# Reading an antibody interface on a lipoate–protein ligase

How does an antibody grip a surface that mixes exposed backbone, greasy side chains and clustered charge? This site, on a lipoate–protein ligase from the Asgard group (possibly a single domain of it), has a strand edge offering hydrogen bonds, hydrophobic patches beside it and an acidic stretch leading into a helix. Any polar group buried there needs a partner to replace the water it loses.

The target sequence: MKTARVRTKKGVIEVELLLSEGKIEQISLTGDFFVYPEDSLEQFENSLIGVPINKEALSEVIAAFYSKQQFLTPGITVEDWVTVIFQAANS

The starting antibody, heavy and light variable domains: VH: QVQLQESGPGLVKPSETLSVTCTVSGGSVSDDAYLWGWIRQPPGKGLEWIGSIVGEESTVYNPSLKSRVTISVDTSKNQFSLKLSSVTAADTAVYYCAREGPGYKVTFRGSESVFEIHWGQGTLVTVSS VL: DIQMTQSPSTLSASVGDSVTITCRASQSIRSNLAWYQQKPGKAPKLLIYKASSLESGVPSRFSGSGSGTEFTLTISSLQPDDFATYYCQQYYSFPFTFGQGTKLEIK

In silico complex, binder last:
């Protein structure tokens, strides 16, 4: 498992990452932040399974999740997620 | 203790915009641990969630009302407000503001669910000519 | 949208009785369910959250159970103060939705 941690405007996000053939096989998101509604974090994690470690691919999937799901994460941007995932992949 | 007080017009004409304001004391509308929401109840009827705001700008609305509803925050007055456009008699209700939360907190050991809610006393808004 | 269906719509009982109100969700909400009591002219009052957790200051004769799609509120040994309307609410996903209510009346 690869890990990274990024400071956000209002907190901290941390990722634990398992890759297979350059793609996300397992991902766990932790840290110090709020999510609404309660179980949307699990749905977000699941949406990232199979995504290649590529900034454009990650950005596209993550932005789509925010726009299509009522997913609220005060103080966390799409770029924050892309940054922490990419850092973990290259750790 | 947080306290919530609605203020509104009492009477609104059809096709106009309904506006209700919630004044918060004992807490801050800028607190990202909480959703700042509106719920309504037509006389003798059940409860309908209208929408909520968090982080001053992140809104979520009931799809049944989304085209007509705006929720906003005024941090200088520690208030949040509801605007509902193009009202009809069906919009006659008691309007409640509420603080919902704290939200779902993600920690380094996992997530934890904490739920609280504090309601205002409600204000009746009647839509009639 | 997740629909919440309460039964019964009206319930008649006497002081000292035990009653059960049920709430069904159209799809799983896990345990993200709240129960409220409302008296005429007043805002709803939170009784139970997370399906079974008792809110501070609520008498222990109130209890909640269930998960997934079926939930119950039980009031044992009814007191005069308990005659009111009861609502369930899911907070699992937006839009948050309420049951239509159960009016508990004195027999």
């Amino acid at each position: 498992m690869k890990t990274a941690r990024v400071r956000t405007k209002k907190g901290v996000i941390e990722v634990e990452l398992l890759l297979s053939e350059g793609k996300i096989e397992q991902i766990s998101l932790t840290g110090d932040f709020f999510v609404y509604p309660e179980d949307s974090l699990e749905q977000f994690e699941n949406s990232l399974i199979g995504v290649p470690i590529n900034k454009e691919a990650l950005s596209e999937v993550i932005a789509a999740f925010y726009s299509k799901q009522q997913f609220l994460t005060p103080g966390i941007t799409v770029e924050d997620w892309v940054t922490v995932i990419f850092q973990a992949a290259n750790s | 203790q947080v306290q919530l007080q609605e203020s509104g017009p009492g009477l609104v004409k059809p096709s106009e915009t309904l506006s209700v304001t919630c004044t918060v004391s004992g807490g801050s509308v800028s607190d990202d641990a909480y959703l700042w929401g509106w719920i309504r109840q037509p006389p003798g009827k059940g409860l309908e969630w209208i929408g909520s705001i968090v982080g001053e700008e992140s809104t979520v609305y009931n799809p049944s009302l989304k085209s007509r509803v705006t929720i906003s925050v005024d941090t200088s007055k520690n208030q949040f407000s509801l605007k509902l456009s193009s009202v009809t008699a069906a919009d006659t209700a008691v309007y409640y503001c509420a603080r919902e939360g704290p939200g779902y907190k993600v920690t380094f050991r996992g997530s934890e669910s904490v739920f609280e809610i504090h309601w205002g006393q409600g204000t009746l808004v009647t839509v009639s000519s | 949208d997740i629909q919440m269906t309460q039964s019964p719509s009206t319930l008649s009982a006497s002081v000292g009785d035990s009653v059960t109100i049920t709430c069904r969700a159209s799809q799983s909400i896990r345990s993200n369910l709240a129960w409220y009591q409302q008296k005429p002219g007043k805002a709803p009052k939170l009784l139970i959250y997370k399906a079974s957790s008792l809110e501070s200051g609520v008498p222990s004769r109130f209890s909640g159970s269930g998960s997934g799609t079926e939930f119950t509120l039980t009031i044992s040994s009814l007191q005069p103060d308990d005659f009111a309307t009861y609502y369930c609410q899911q907070y699992y996903s937006f839009p948050f939705t309420f049951g239509q209510g159960t009016k508990l009346e004195i027999k």

Every structure and binding change here is computed by a model, not measured. Numbering runs sequentially along each chain, without an antibody scheme. Each step mutates the reference, meaning the best design so far.

## Heavy T107P

Is the T107P variant predicted to bind worse than the starting design? No, it does better and becomes the reference. Heavy Thr107, in CDR-H3, only brushes target Thr30 and Gly31, and proline brushes only Gly31. Contacts elsewhere both come and go, with heavy Glu57 gaining a salt bridge to target Lys9. Proline may favor a useful loop shape, but its own contacts do not explain the gain.

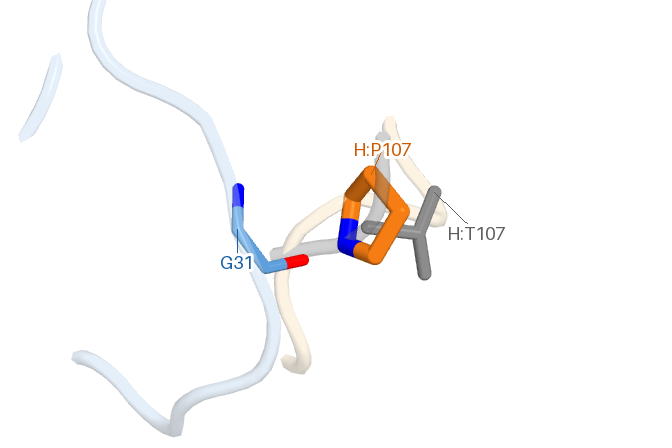
Heavy T107P beside target Gly31, with the old side chain gray, the new one orange and the target blue. In every panel, a dashed line is a polar contact in that particular model; the discussion ignores those that don't recur across predictions.

## Heavy D32F/A33F

What does D32F/A33F do to predicted affinity? It lowers it sharply. In CDR-H1, heavy Asp32 forms a salt bridge with target Lys10 and a backbone hydrogen bond to target Tyr36. Phenylalanine loses both, though it still rests against the lysine. Heavy Phe33 keeps the alanine's contacts. Lost charge pairing and added bulk are both plausible causes.

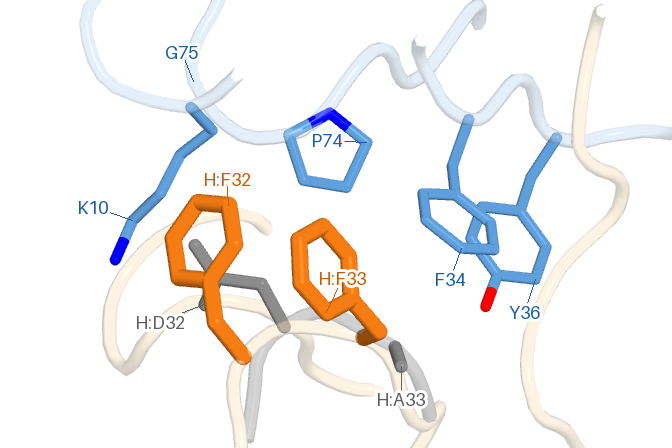
Heavy D32F/A33F near target Lys10, Phe34, Tyr36 and Pro74, with the old binder laid onto the new pose.

## Heavy E57D/S113K

If only improvements are worth keeping, does E57D/S113K qualify? It does not; predicted binding is flat. The shorter heavy Asp57 loses the salt bridge to target Lys9, while heavy Lys113 packs against target Glu38 where serine made a hydrogen bond. Either these contacts matter little or the changes offset each other.

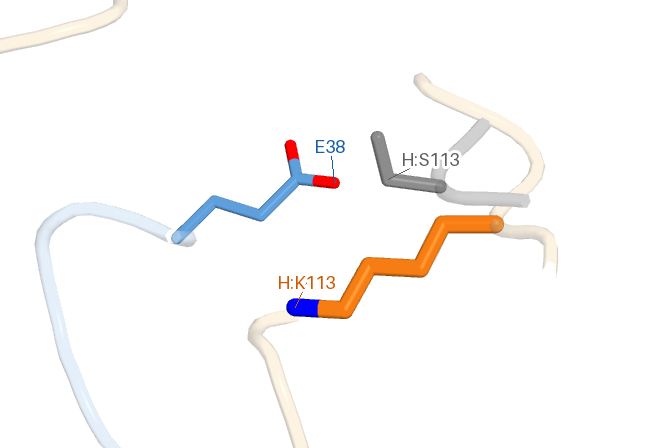
Heavy S113K beside target Glu38.

## Heavy D32Y/R109S

Which is predicted to bind more tightly, D32Y/R109S or the reference? The reference. Heavy Tyr32 keeps the backbone bond to target Tyr36 but cannot pair with the charge of Lys10. Heavy Ser109 gives up arginine's salt bridge to target Glu45 and its hydrogen bond to the Leu29 backbone. Two charge pairs vanish together, so either could account for the drop.

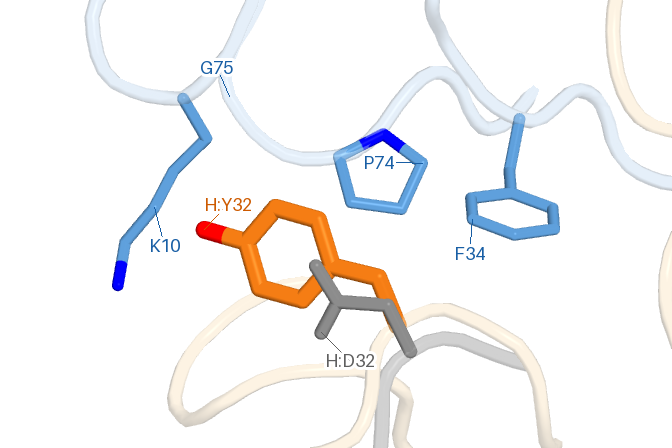
Heavy D32Y near target Lys10, Phe34 and Pro74.

## Heavy Y104L/S111R/E112T

Would Y104L/S111R/E112T leave binding unaffected? No, predicted binding rises, and this variant becomes the reference. Heavy Leu104 keeps tyrosine's backbone bond to target Val35 and adds packing on Leu41. Heavy Ser111 only grazed target Glu38, whereas arginine lies against Leu41, hydrogen-bonds to the Leu29 backbone and takes over the Glu45 salt bridge from heavy Arg109. Position 112 makes no steady contact either way. Better coverage of target Leu41 is a plausible explanation, though no single mutation can be credited.

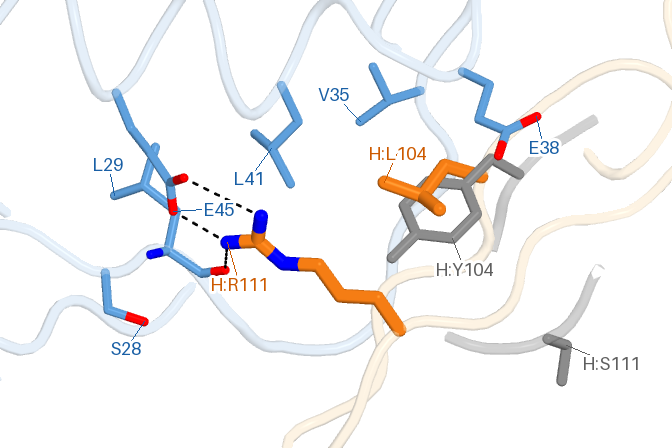
Heavy Y104L/S111R near target Leu29, Val35, Glu38, Leu41 and Glu45.

## Light Y91N/F94L

What is the expected outcome of Y91N/F94L? Probably diminished binding. In CDR-L3, light Phe94 sits against target Tyr36, Pro37, Gln70 and Leu72, and leucine no longer reaches Tyr36. Light residue 91 touches the target only faintly before and after. Some CDR-H3 contacts slip too, so the cause may extend beyond the missing ring.

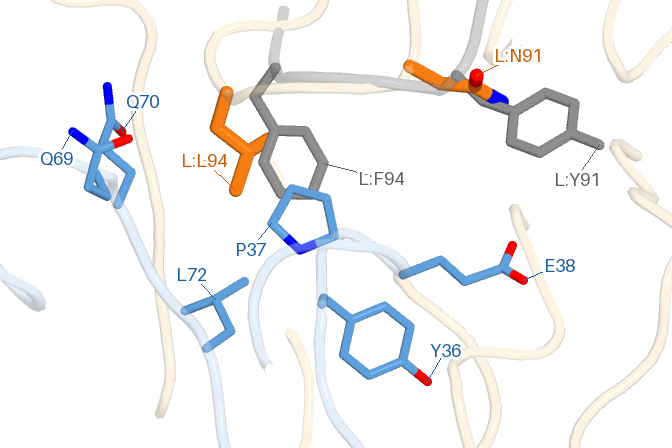
Light Y91N/F94L near target Tyr36, Pro37, Glu38, Gln70 and Leu72.

## Heavy D32T/F108L and light N32D

Is heavy D32T/F108L with light N32D predicted to bind worse than the reference? Yes, worse. Heavy Thr32 loses target Lys10, and heavy Leu108 loses phenylalanine's packing on target Arg5 and Val12. Light Asn32 donated a hydrogen bond to target Asp39; aspartate instead sets a negative charge beside both Glu38 and Asp39. Repulsion probably adds to the lost contacts.

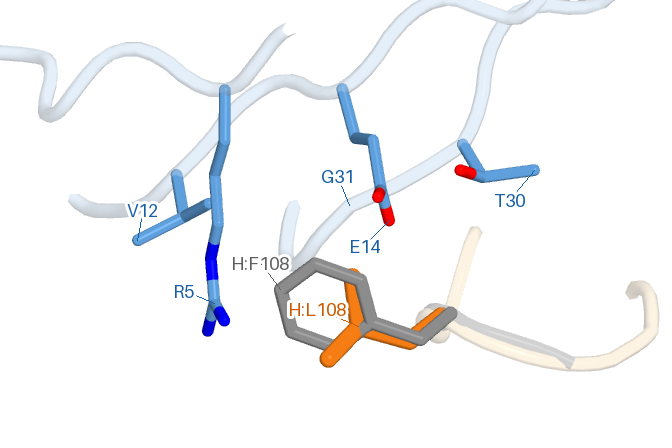
Heavy F108L near target Arg5, Val12, Glu14 and Gly31.

## Heavy S113D and light F94A

What does heavy S113D with light F94A do to modelled affinity? It lowers it greatly. Heavy Asp113 loses serine's hydrogen bond to target Glu38, a poor partner for another acid. Light Ala94 barely reaches target Gln70, leaving the rest of phenylalanine's patch. The variant seems to sacrifice polar and hydrophobic fit at once.

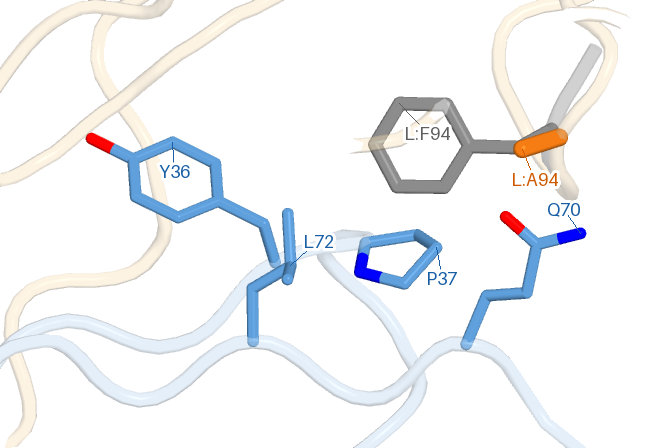
Light F94A near target Tyr36, Pro37, Gln70 and Leu72.

## Heavy A33S/G55H/V106I

On a budget that covers only gains, does A33S/G55H/V106I qualify? It does not; predicted binding falls steeply. Heavy Ser33 keeps alanine's contacts, while heavy His55 loses glycine's faint touch on target Lys10 and Pro74. Heavy Ile106 adds packing on target Val35 but loses valine's backbone bond to target Asp32, and neighboring heavy Pro107 loses its bond to Gly31. Extra bulk may disturb the strand pairing, or CDR-H2 may need glycine's flexibility.

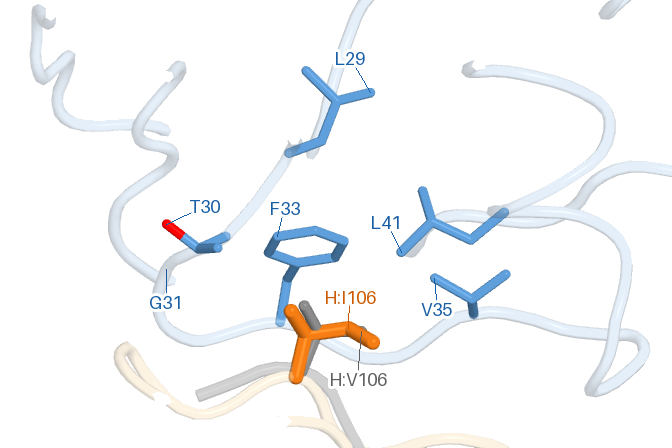
Heavy V106I among target Thr30, Phe33, Val35 and Leu41.

## Heavy V60L/V106F/R111K

Between V60L/V106F/R111K and the reference, which is modelled as the tighter binder? The reference, by a wide margin. Heavy Leu60 retains valine's packing on target Gln70 and Leu72. Heavy Phe106, however, touches only target Leu41, and the backbone bonds from heavy 106–108 to the target strand disappear, suggesting that the ring does not fit. Heavy Lys111 keeps arginine's charge but none of its contacts.

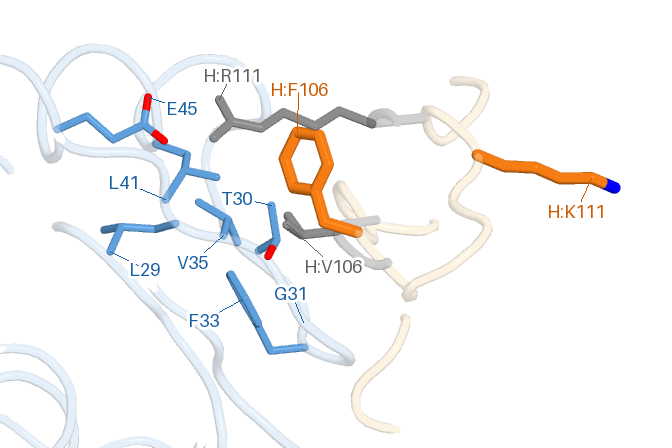
Heavy V106F/R111K near target Leu29, Phe33, Leu41 and Glu45.

## Heavy L104V/K105V/P107F

Is it true that L104V/K105V/P107F leaves binding unchanged? No, it is predicted to drop. The shorter heavy Val104 no longer reaches target Leu41, and heavy Val106 loses it too. Heavy Val105 packs on target Phe34 as lysine did, while heavy Phe107 trades a backbone bond to target Gly31 for packing on target Asp32. Uncovering Leu41 may be part of the cost.

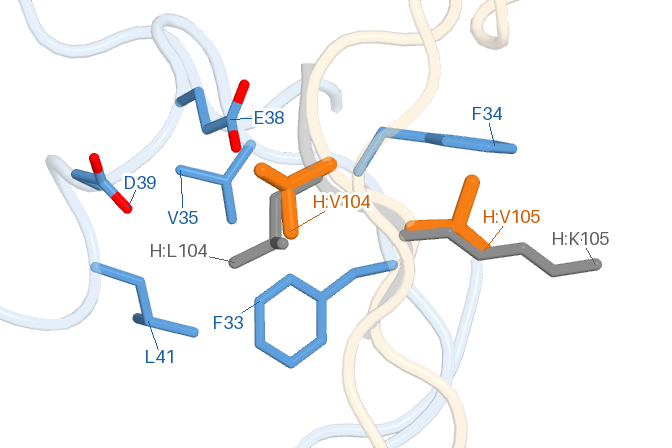
Heavy L104V/K105V near target Phe34, Val35, Glu38 and Leu41.

## Heavy S30T and light Y92F

What should we expect from heavy S30T with light Y92F? Probably unchanged binding. Heavy residue 30 has no steady target contact in either form. Light Phe92 still packs on target Asp39 but lacks the hydroxyl for tyrosine's hydrogen bond to Gln43. That bond appears dispensable, perhaps because water can replace it.

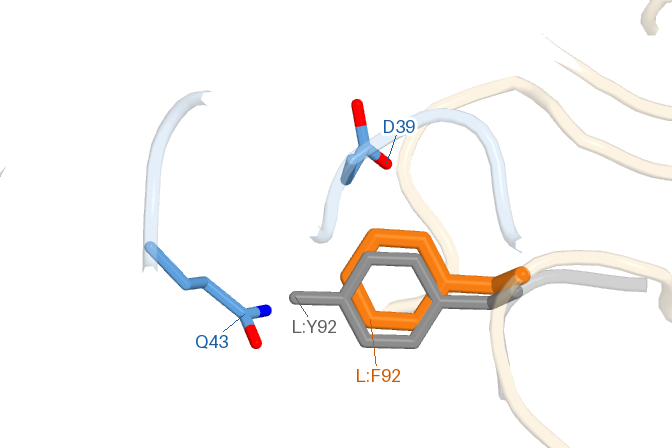
Light Y92F beside target Asp39 and Gln43.

## Heavy L35D/V106I/F108Y

Does L35D/V106I/F108Y bind worse than the reference in the prediction? Yes, far worse. In the reference, heavy Leu35 packs on target Tyr36, while heavy Val106 and Phe108 pair with the target strand. The variant cannot be placed on the target with confidence, so its contacts are unknown. Putting a charge in place of a packed leucine is one suspect.

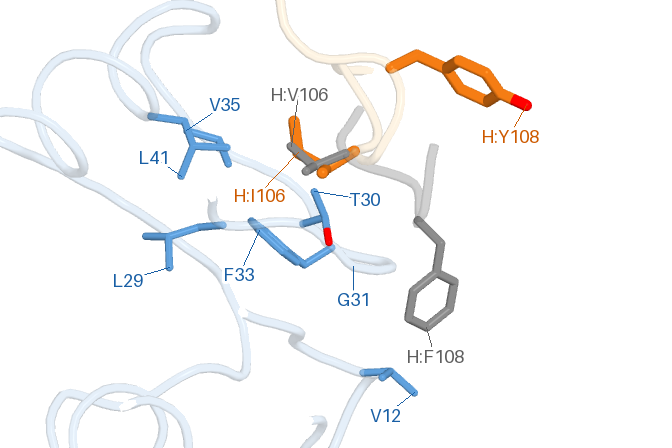
Heavy V106I/F108Y near target Val12, Gly31, Phe33 and Leu41.

## Heavy Y34R/L104W/P107R

How does Y34R/L104W/P107R affect computed affinity? It lowers it. Heavy Arg34 loses tyrosine's backbone bond to target Tyr36, while heavy Arg107 keeps proline's bond to Gly31. Heavy Trp104 retains leucine's contacts and adds target Asp39, but heavy Val106 loses its packing on Leu41 and its bond to target Asp32. The large ring may be crowding a neighbor.

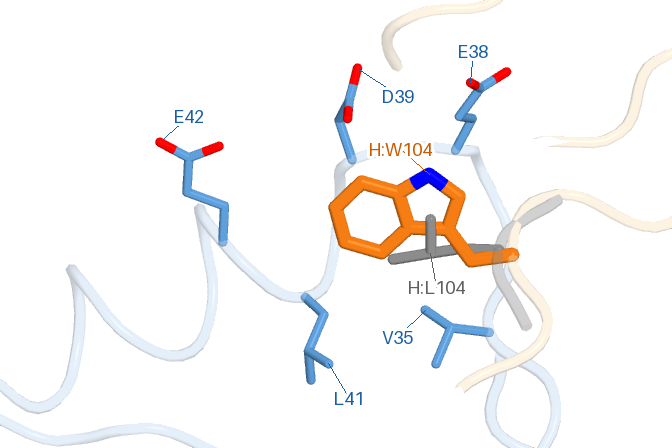
Heavy L104W near target Val35, Glu38, Asp39 and Leu41.

## Light S93A

If a mutation must improve binding to earn its place, does S93A qualify? No, predicted binding stays level. Serine and alanine both just graze target Pro37, so the hydroxyl seems to contribute little.

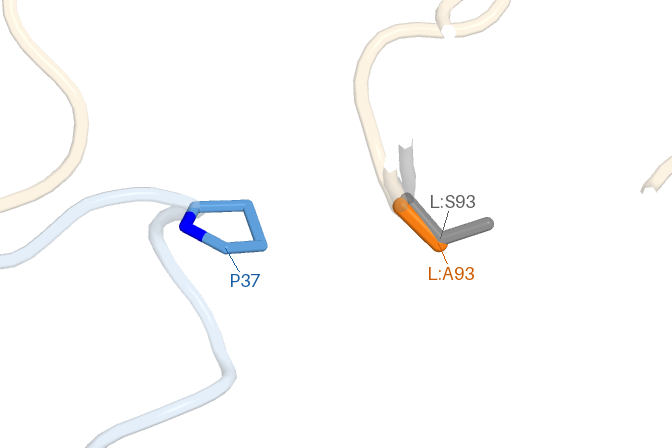
Light S93A beside target Pro37.

## Heavy S58D/P107S

Which is expected to hold the target more tightly, S58D/P107S or the reference? The variant, which becomes the new reference. In CDR-H2, heavy Ser58 grazed target Leu72, and aspartate extends that faint contact through Gly75. Heavy Ser107 loses proline's backbone bond to target Gly31 and only brushes Thr30 and Gly31. These contacts do not explain the improvement, and either mutation could be responsible.

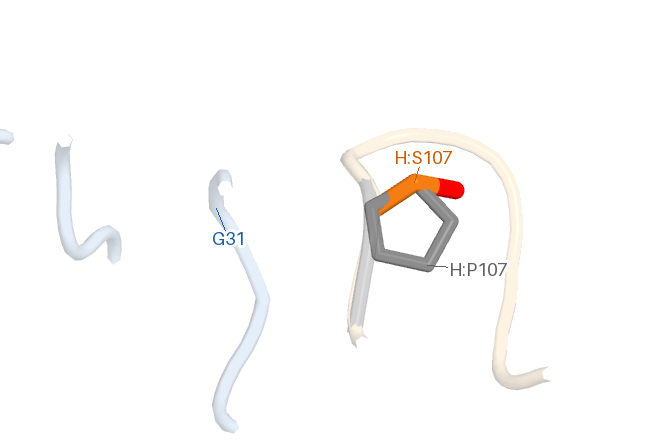
Heavy P107S beside target Gly31.

## Heavy V54G/S107P/F108L

Would binding be indifferent to V54G/S107P/F108L? No, it is predicted to fall a long way. Heavy Gly54 gives up valine's packing on target Leu72 and Pro74, and heavy Leu108 loses target Val12. Heavy Pro107 restores the backbone bond to Gly31. Since proline served well in earlier references, the lost packing is the likelier cause.

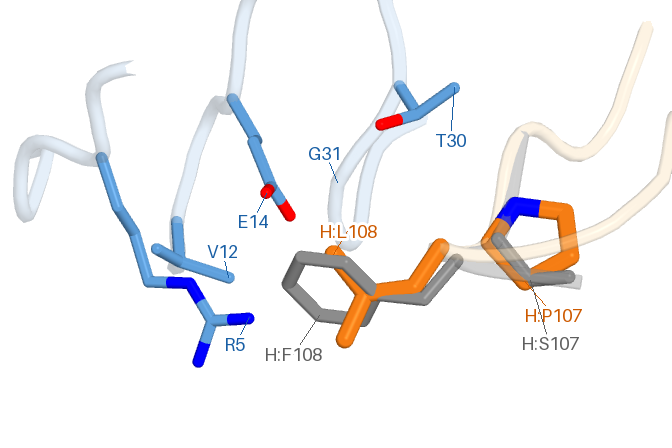
Heavy S107P/F108L near target Arg5, Val12, Glu14 and Gly31.

## Heavy F108Q and light N32R/F94L

What is the likely result of heavy F108Q with light N32R/F94L? Predicted binding is about the same. Heavy Gln108 loses phenylalanine's packing and backbone bond, and light Leu94 loses target Tyr36 and Leu72. Light Arg32 replaces one hydrogen bond with salt bridges to target Glu38 and Asp39, although light Lys50 loses its own bridge to Glu38. The new charge pairing may offset the lost packing.

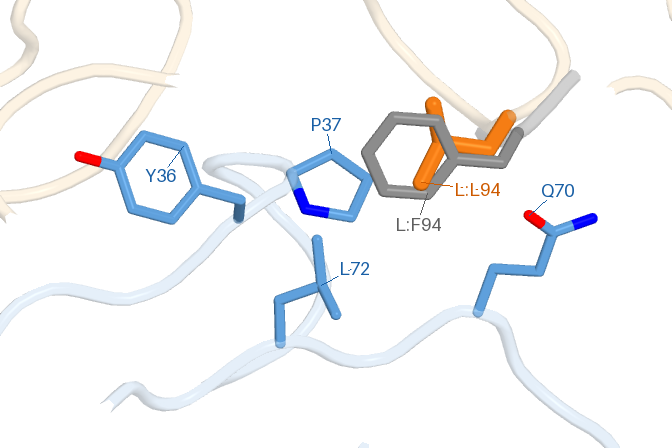
Light F94L near target Tyr36, Pro37, Gln70 and Leu72.

## What this target asks of a binder

The best design comes from the S58D/P107S step. Relative to the start it carries heavy S58D/Y104L/T107S/S111R/E112T and an unchanged light chain. It is predicted to bind far better, with a confidently modelled interface.

Its sequence: VH: QVQLQESGPGLVKPSETLSVTCTVSGGSVSDDAYLWGWIRQPPGKGLEWIGSIVGEEDTVYNPSLKSRVTISVDTSKNQFSLKLSSVTAADTAVYYCAREGPGLKVSFRGRTSVFEIHWGQGTLVTVSS VL: DIQMTQSPSTLSASVGDSVTITCRASQSIRSNLAWYQQKPGKAPKLLIYKASSLESGVPSRFSGSGSGTEFTLTISSLQPDDFATYYCQQYYSFPFTFGQGTKLEIK

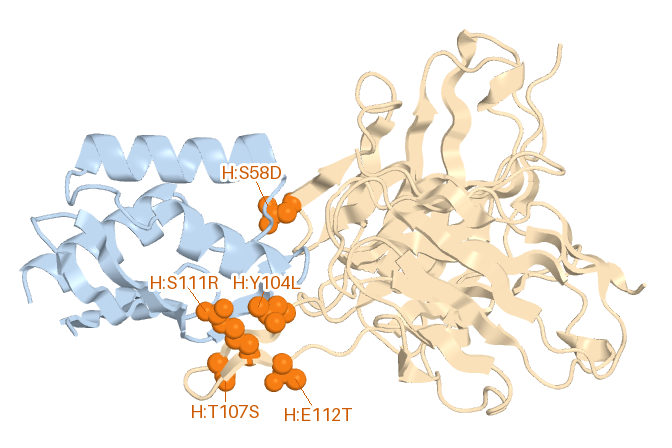
The final complex, with the target pale blue, the binder pale orange and side chains that differ from the start as orange spheres.

The predictions favor a CDR-H3 that lies along the target's strand, with heavy 104, 106 and 108 making backbone bonds to target Val35, Phe33 and Gly31. Leucine at heavy 104 and valine at heavy 106 cover target Leu41, and every variant that enlarges 106 fares far worse, always alongside other mutations. Heavy Phe108 spreads over target Arg5, Val12 and Glu14, though one variant does without it at no net cost.

Around that core, the predictions favor hydrophobic side chains at heavy 35, 54 and 60 and light 94, against target Tyr36, Leu72 and Pro74. They also favor matched charges: aspartate at heavy 32 for target Lys10, arginine at heavy 111 for Glu45, and hydrogen-bond donors or positive charges at light 32 and heavy 113 for Glu38 and Asp39. The things to avoid are acids facing that acidic stretch, extra bulk at the strand edge, and glycine, alanine or aspartate where a larger hydrophobic side chain packs. Because most mutations come in groups, these preferences remain inferences.